Engineer: The target is an IrrE N-terminal-like domain-containing protein from Bacillales.

Target sequence: MKLSYTPTPLETWISHFYKQLGIKTPEELDEHRIARSLGIHLFYKEIPSMAYEFGRFKSITIDKRLPSLVQREHFYHELCHILRHSGRQLMMPAAFRELQEWDARNFTRYAALPLHMLKNYDYKQPEILDILSEQFKVTPELCSDRLLRIKSKLSCNPIRFIS

Starting nanobody, numbered sequentially along its chain: QVQLQESGGGLVQAGGSLRLSCAASGSSFSFNAMGWYRQAPGKQRELVAHSFDDGDTSYADSVKGRFTISRDNAKNTVYLQMNSLKPEDTAVYYCNAARFDPPFGIDLYWGQGTQVTVSS

A model of the two together, with the target as the first chain:
Amino acid sequence: MKLSYTPTPLETWISHFYKQLGIKTPEELDEHRIARSLGIHLFYKEIPSMAYEFGRFKSITIDKRLPSLVQREHFYHELCHILRHSGRQLMMPAAFRELQEWDARNFTRYAALPLHMLKNYDYKQPEILDILSEQFKVTPELCSDRLLRIKSKLSCNPIRFIS
Amino acid sequence: QVQLQESGGGLVQAGGSLRLSCAASGSSFSFNAMGWYRQAPGKQRELVAHSFDDGDTSYADSVKGRFTISRDNAKNTVYLQMNSLKPEDTAVYYCNAARFDPPFGIDLYWGQGTQVTVSS
Repeated sequence: MKLSYTPTPLETWISHFYKQLGIKTPEELDEHRIARSLGIHLFYKEIPSMAYEFGRFKSITIDKRLPSLVQREHFYHELCHILRHSGRQLMMPAAFRELQEWDARNFTRYAALPLHMLKNYDYKQPEILDILSEQFKVTPELCSDRLLRIKSKLSCNPIRFIS
Repeated sequence: QVQLQESGGGLVQAGGSLRLSCAASGSSFSFNAMGWYRQAPGKQRELVAHSFDDGDTSYADSVKGRFTISRDNAKNTVYLQMNSLKPEDTAVYYCNAARFDPPFGIDLYWGQGTQVTVSS
């Protein structure tokens, strides 16, 4: 029997999104570059991280009291709100906020650790989480969560039998 | 076109159990989330539980440990097992399904609701 990973639609979209921005390697995942390319104003302040949009003005504020790796995760989280939850989605009743936050957590995993950049690592080595954390500049916990969810999908993918 | 059909509501004594079901039809796609919301008279609709297509679940604090959400993807159906029911669980329970479609936001679909009444 053979198991394979099929990218989700969001993973495919993110790879295309990065390609359009010329972002191909982990070193090119730079929040200042991404924000500039999208016309998003990026701030670091001693307040909770947030996304803001009014008319054509868009901003992300990152809580600078957080460790640097966590600040990077907050960038992707708020970026999701700008890209996917703005406009009509901001008018949704508060009861649906959990769905938006789940989507932002999911987006963070995929955008911080894009599938097309994960292909050439040795996942058997004991240092793999530290290597990914250093390369992608996010926490080892996020790296572990990403890998666990990829592995789980490999185990859950249907195995096709030709009879 | 998408239709969500709830079942399993009713009247139950405090401490009892109910199992709600919601079957989705009329969709050519899978949902990223299915779940349950509830609305008591004079109150805002509130989240009860979500089941996500990655295996994650979430629960309102007021139901953690008592309610369990599950999915049967083959039947496109979500279930809510409600144990240790309390009078404050009395509400209309609404099935919800969500699709997260790039680059668009979140599409929401709703059932008509099923009454759950918990008596003392």

Analyst: Nothing here is measured; every structure and every effect on binding is a model's prediction.

Engineer: Can you tell me whether Ile106Glu in the binder's CDR3 damages the interface?

Analyst: Yes, predicted binding suffers badly. Ile106 rests against the target's Leu99 and Gln100, and its backbone hydrogen-bonds to Gln89. With glutamate, no reliable pose emerges. A charge is probably costly where a hydrophobic side chain was tucked in.

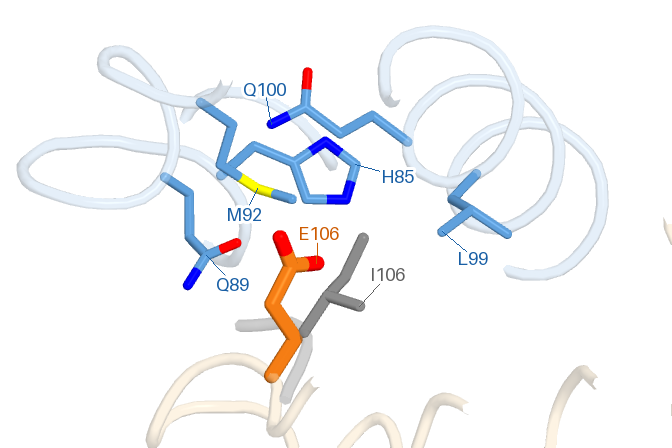
Ile106Glu laid onto the earlier pose near target Gln89, Leu99 and Gln100, with the old side chain gray, the new one orange and target residues blue. Each close-up shows one of several predicted models, with close polar atoms joined by dashes; the text goes by what most predictions agree on, which may be fewer bonds.

Engineer: Suppose Asp56Tyr were present in CDR2. Would this be a poorer binder?

Analyst: No, it is predicted to be about as good. The aspartate's salt bridge to the target's Arg149 gives way to tyrosine packing on its Trp102, possibly an even trade. The starting design remains the incumbent.

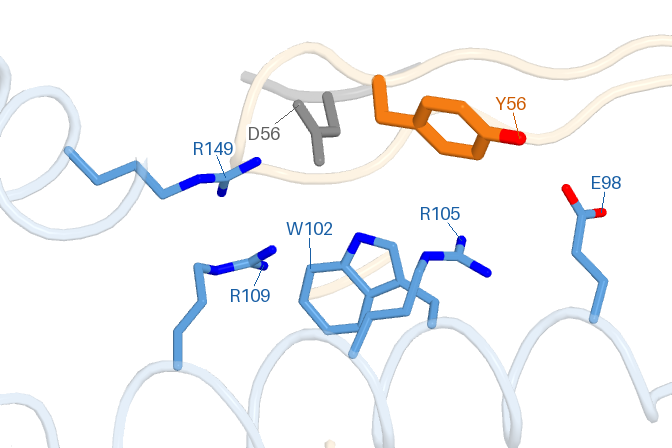
Asp56Tyr with target Trp102 and Arg149.

Engineer: If I drop Pro102Ser, in CDR3, from the panel, do I miss a better binder?

Analyst: Yes, keep it; predicted binding improves, making this the incumbent. Proline lies against the target's Pro9, Leu10 and Trp13. With serine the pose shifts, and the backbones of binder Ser102 and Phe100 hydrogen-bond to the target's Arg84. Binder Asp54 loses its salt bridge to target Arg109, but a more flexible loop may settle better overall.

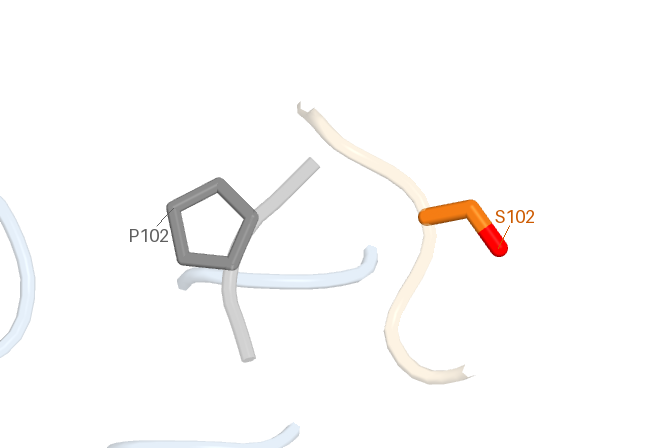
Pro102Ser, with the old binder laid onto the new pose.

Engineer: Do Ala33Tyr in CDR1 and Asp101Met in CDR3 together damage the interface?

Analyst: Yes, binding likely suffers greatly, and the model cannot place the variant with confidence. Ala33 only grazes the target's Leu99, while Asp101 hydrogen-bonds to its Asn106, Tyr110 and Leu10 backbone. Methionine cannot replace the aspartate's side-chain bonds, and tyrosine may crowd the interface. Either could be responsible.

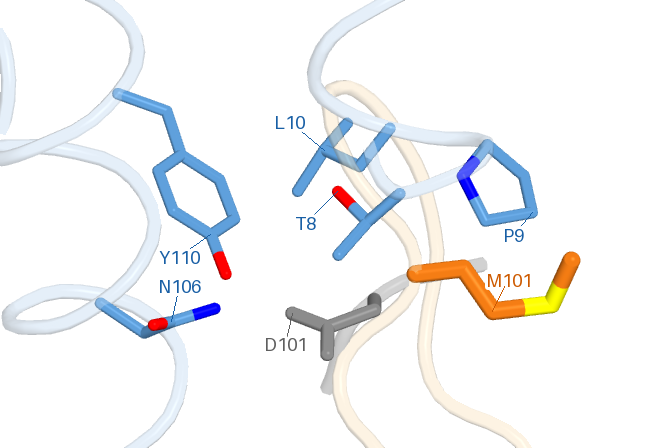
Asp101Met laid onto the earlier pose near target Leu10, Asn106 and Tyr110.

Engineer: Suppose the incumbent carried Ile106Ser. Would it bind more poorly?

Analyst: Yes, far more poorly in the prediction. Isoleucine now nestles against the target's Leu99, Gln100 and Asp103, whereas serine yields no dependable pose. Since serine is uncharged, the common problem with glutamate is probably the loss of hydrophobic bulk.

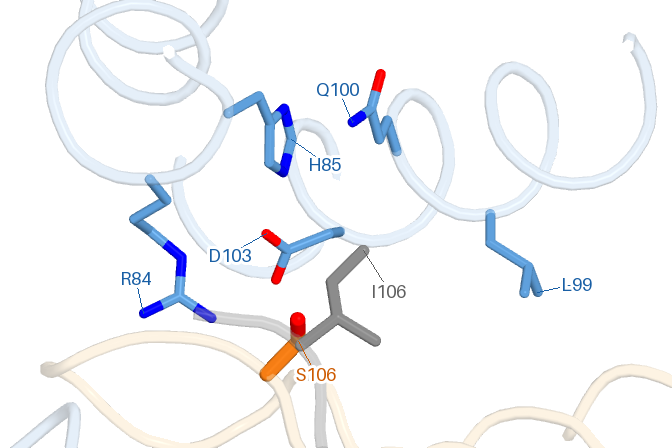
Ile106Ser laid onto the earlier pose near target Leu99, Gln100 and Asp103.

Engineer: Would dropping Phe52Met, in CDR2, mean missing a better binder?

Analyst: No, it is expected to bind about the same, so Phe52 stays. Phenylalanine touches the target's Glu98 and Trp102, and methionine keeps only Trp102, while neighboring contacts rearrange. A flexible hydrophobic chain seems able to stand in for the ring.

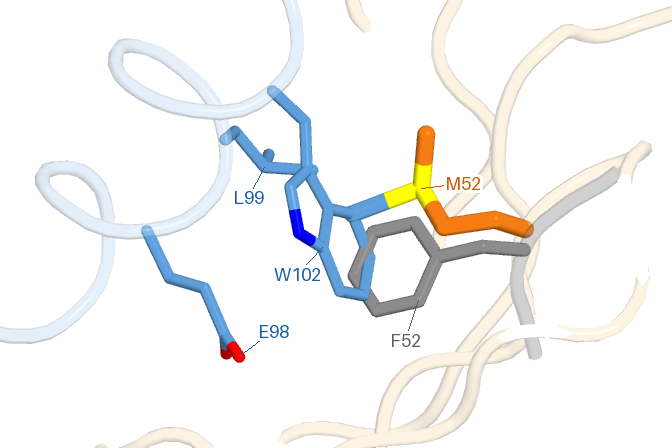
Phe52Met with target Glu98, Leu99 and Trp102.

Engineer: Does Asp53Tyr, next door, harm the interface?

Analyst: Yes, binding likely declines. Aspartate just brushes the target's Arg149, and tyrosine finds no lasting partner. Such faint contacts explain little, though a negative charge near that arginine may help.

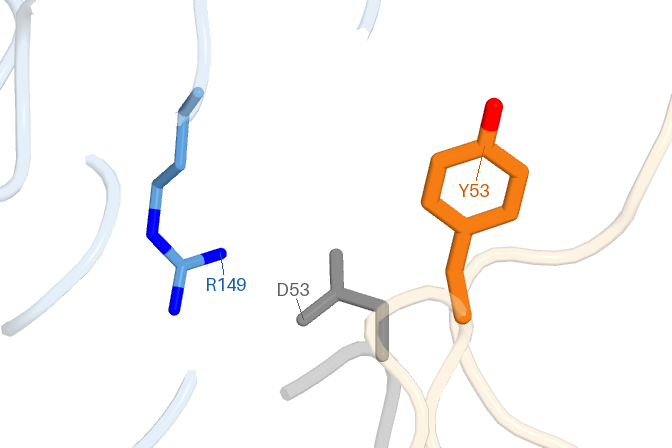
Asp53Tyr with target Arg149.

Engineer: Suppose Asp53Asn came with Pro103Ser in CDR3. Would the binder be poorer?

Analyst: Yes, poorer by prediction. Position 53 trades a glancing contact with the target's Arg149 for one with its Trp102. Pro103 sits against the target's Pro9 and Trp13, whereas serine only skims Trp13 and Arg84. The pose shifts, and binder Phe100 loses its bond to Arg84. Lost charge or lost packing could each contribute.

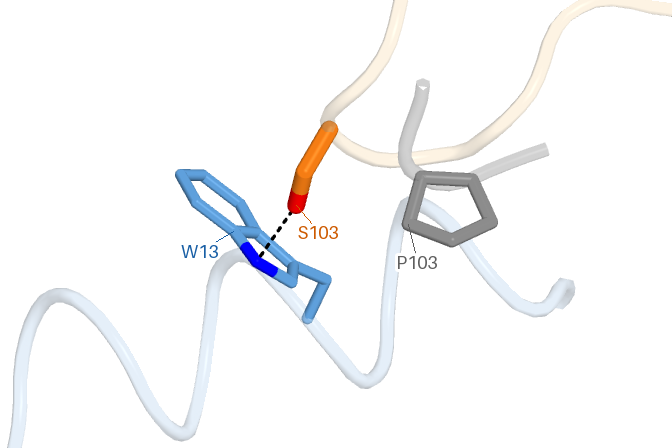
Pro103Ser near target Trp13, with the old binder laid onto the new pose.

Engineer: If I leave out the pair His50Tyr in CDR2 and Arg99Asn in CDR3, do I miss a better binder?

Analyst: Yes, it is predicted to bind better, and both substitutions join the incumbent. Tyr50 keeps histidine's contact with the target's Leu99 but loses its hydrogen bond to Glu98. Arg99 hardly reaches the target's Pro9, and asparagine has no stable contact. The contacts don't explain the gain, and neither substitution can take the credit alone.

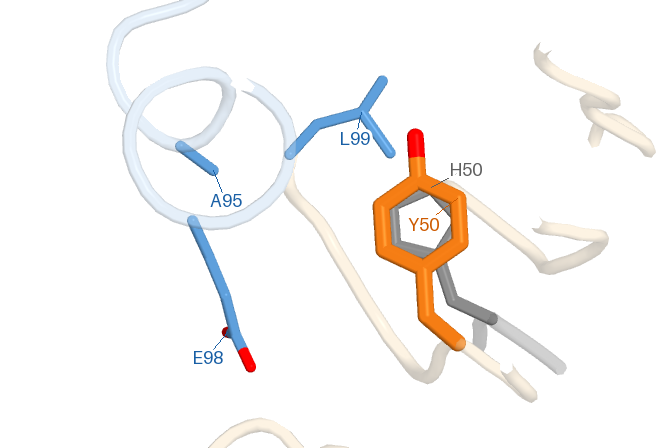
His50Tyr with target Ala95, Glu98 and Leu99.

Engineer: Does going back with Ser102Pro now damage the interface?

Analyst: Yes, predicted binding falls sharply. The pose shifts and proline returns to the target's Pro9, Leu10 and Trp13. Binder positions 100 and 102 lose their backbone bonds to Arg84, and binder Asp53 loses a salt bridge it now makes with Arg149. The rigid ring may impose a less favorable loop shape.

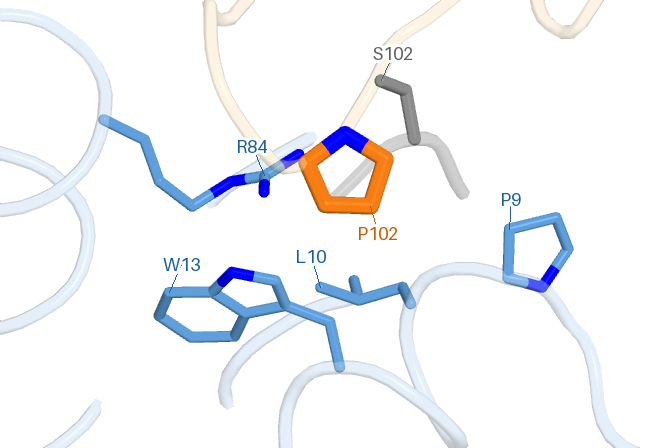
Ser102Pro with target Pro9, Leu10, Trp13 and Arg84.

Engineer: Suppose Asp56Glu and Phe100Leu were both present. Would binding be poorer?

Analyst: No, about as good in the model, so the incumbent stands. Glutamate leans on the target's Trp102, as aspartate does. Leucine keeps phenylalanine's backbone bond to Arg84 and its packing against the target's Leu99, Trp102 and Asp103, losing Asn106. This suggests position 100 need not be aromatic.

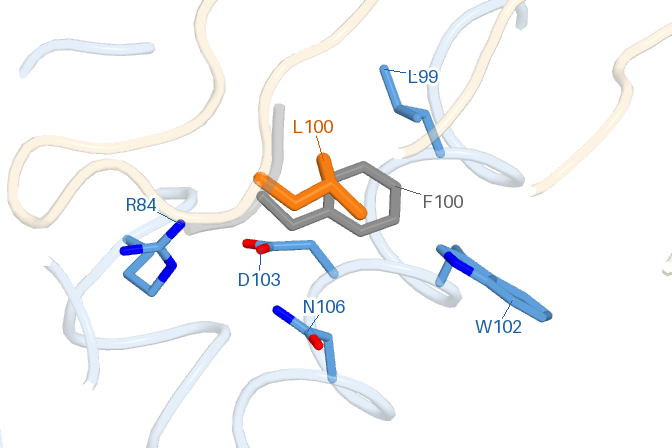
Phe100Leu with target Arg84, Leu99, Trp102, Asp103 and Asn106.

Engineer: Would dropping Asp56Leu with Phe100Tyr cost me a better binder?

Analyst: No, drop it; predicted binding declines. Leu56 still meets the target's Trp102, and Tyr100 keeps phenylalanine's contacts except the target's Leu99. The added hydroxyl may suit that hydrophobic spot poorly, but Asp56Leu could also be responsible.

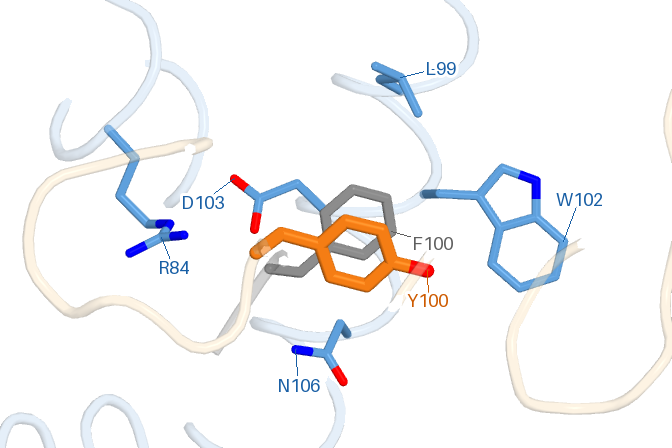
Phe100Tyr with target Arg84, Leu99, Trp102, Asp103 and Asn106.

Engineer: Does Ile106Ser damage the interface of the current incumbent?

Analyst: Yes, binding likely suffers heavily again. Serine holds none of isoleucine's contacts with the target's Leu99, Gln100 and Asp103, and binder Ala98 also comes away from Leu99. Isoleucine appears to anchor this part of the loop.

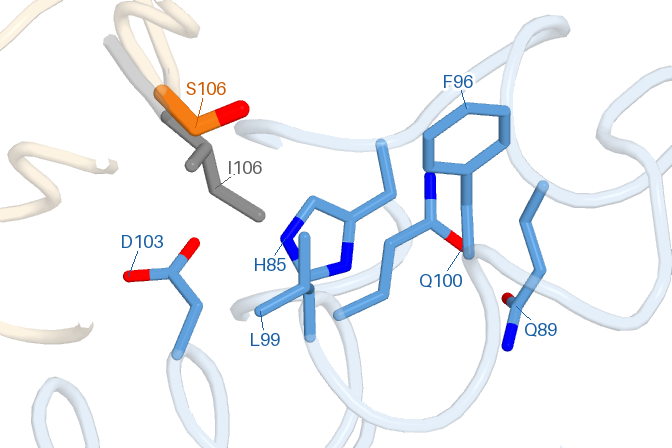
Ile106Ser with target Leu99, Gln100 and Asp103.

Engineer: Suppose Asp54Lys were present in CDR2. Would that make a poorer binder?

Analyst: No, a better one by prediction, and it becomes the incumbent. Aspartate touches the target's Trp102 and forms a salt bridge with Arg149, while lysine simply lies against Arg149. The contacts don't explain the gain. Perhaps binder Asp53 already satisfies the arginine, and lysine eases repulsion within an acidic loop.

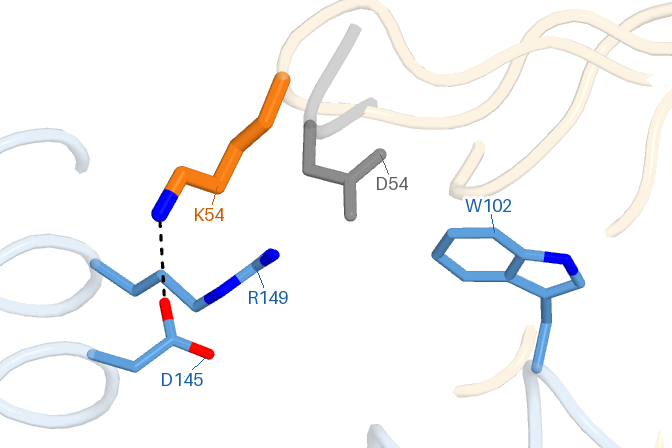
Asp54Lys with target Trp102, Asp145 and Arg149.

Engineer: With Lys54 in place, would skipping Ser102Pro mean missing a better binder?

Analyst: No, skip it; binding is expected to weaken. This time proline keeps the backbone bond to the target's Arg84, so that bond cannot be the whole story. Instead, binder Asp101 loses its hydrogen bonds to the target's Asn106 and Tyr110. Across these comparisons, proline seems to restrict how the surrounding loop fits.

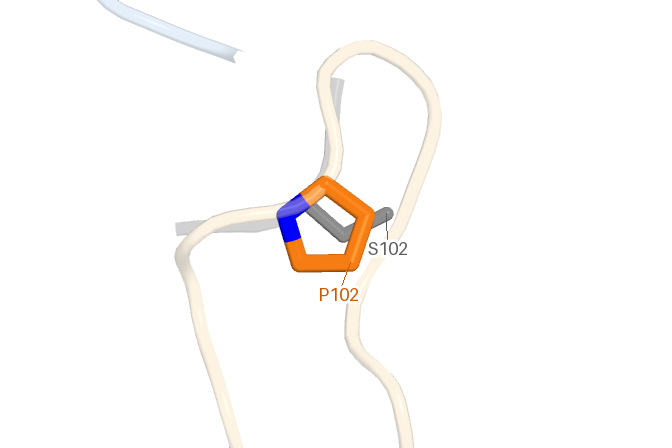
Ser102Pro in the binder's CDR3.

Engineer: Does Leu108Glu, also in CDR3, hurt the interface?

Analyst: Yes, binding likely suffers. Leucine rests on the target's Phe96, and glutamate touches both Phe96 and Leu99. Those are hydrophobic partners, so the extra contact probably cannot repay the cost of shielding a charge from water.

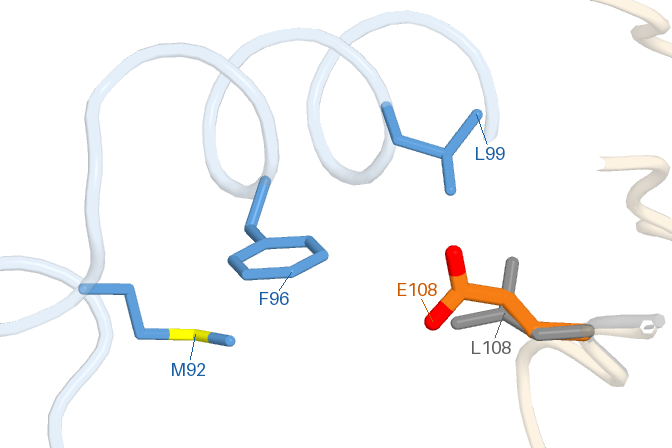
Leu108Glu with target Met92, Phe96 and Leu99.

Engineer: Suppose Gly105Trp were present in that loop. Would the binder be poorer?

Analyst: Yes, predicted binding is weaker. Glycine makes only passing contact with the target's Arg84, whereas tryptophan makes a backbone hydrogen bond to it and packs against Gln89. Added contacts don't account for a decline; the loop may need glycine's conformational freedom.

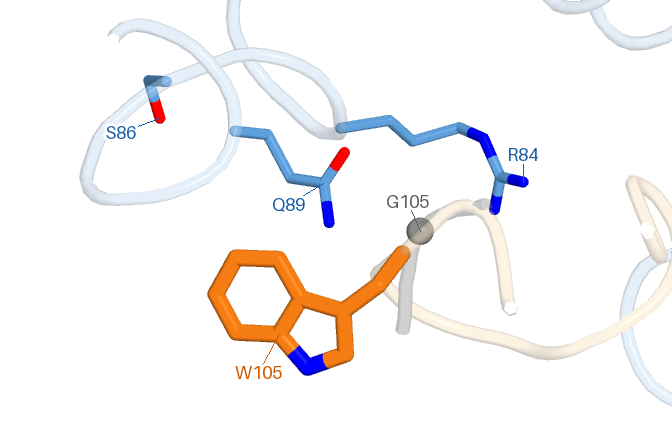
Gly105Trp with target Arg84, Ser86 and Gln89.

Engineer: Which design is best overall?

Analyst: The incumbent carrying His50Tyr, Asp54Lys, Arg99Asn and Pro102Ser. It is predicted to bind far better than the start, with a confidently modelled interface.

Final sequence: QVQLQESGGGLVQAGGSLRLSCAASGSSFSFNAMGWYRQAPGKQRELVAYSFDKGDTSYADSVKGRFTISRDNAKNTVYLQMNSLKPEDTAVYYCNAANFDSPFGIDLYWGQGTQVTVSS

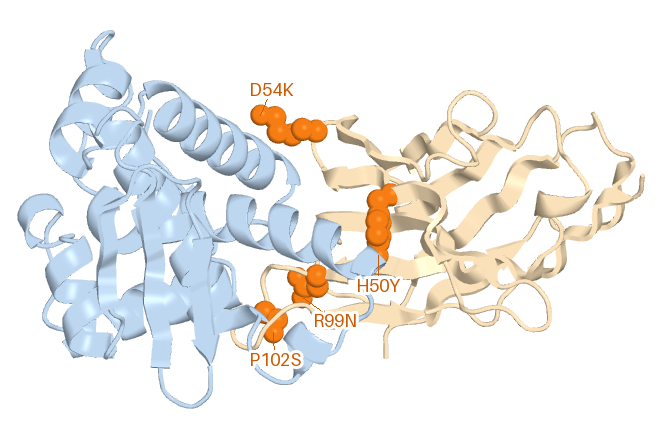
The whole final complex, with the target pale blue, the binder pale orange and side chains that differ from the start shown as orange spheres.

Engineer: What does this target want from a binder?

Analyst: The predictions favor hydrophobic side chains against the target's Phe96, Leu99 and Trp102. Binder Ile106 has the clearest support, followed by Leu108. Position 52 takes phenylalanine or methionine, and position 100 takes phenylalanine or, alongside Glu56, leucine.

They also favor serine at binder position 102, with the loop's backbone bonding to target Arg84. Binder Asp101 bonds to the target's Asn106, Tyr110 and Lys153, and binder Pro103 covers its Pro9 and Trp13, though neither is changed in isolation. Near target Arg149, the preferred binder residues are Asp53 and Lys54, while Tyr50 and Asn99 are supported only as a pair.

In the binder, the predictions argue against small polar or acidic residues at 106, glutamate at 108, proline at 102, and large aromatics at 53 or 105. Extra contacts alone do not ensure better predicted binding.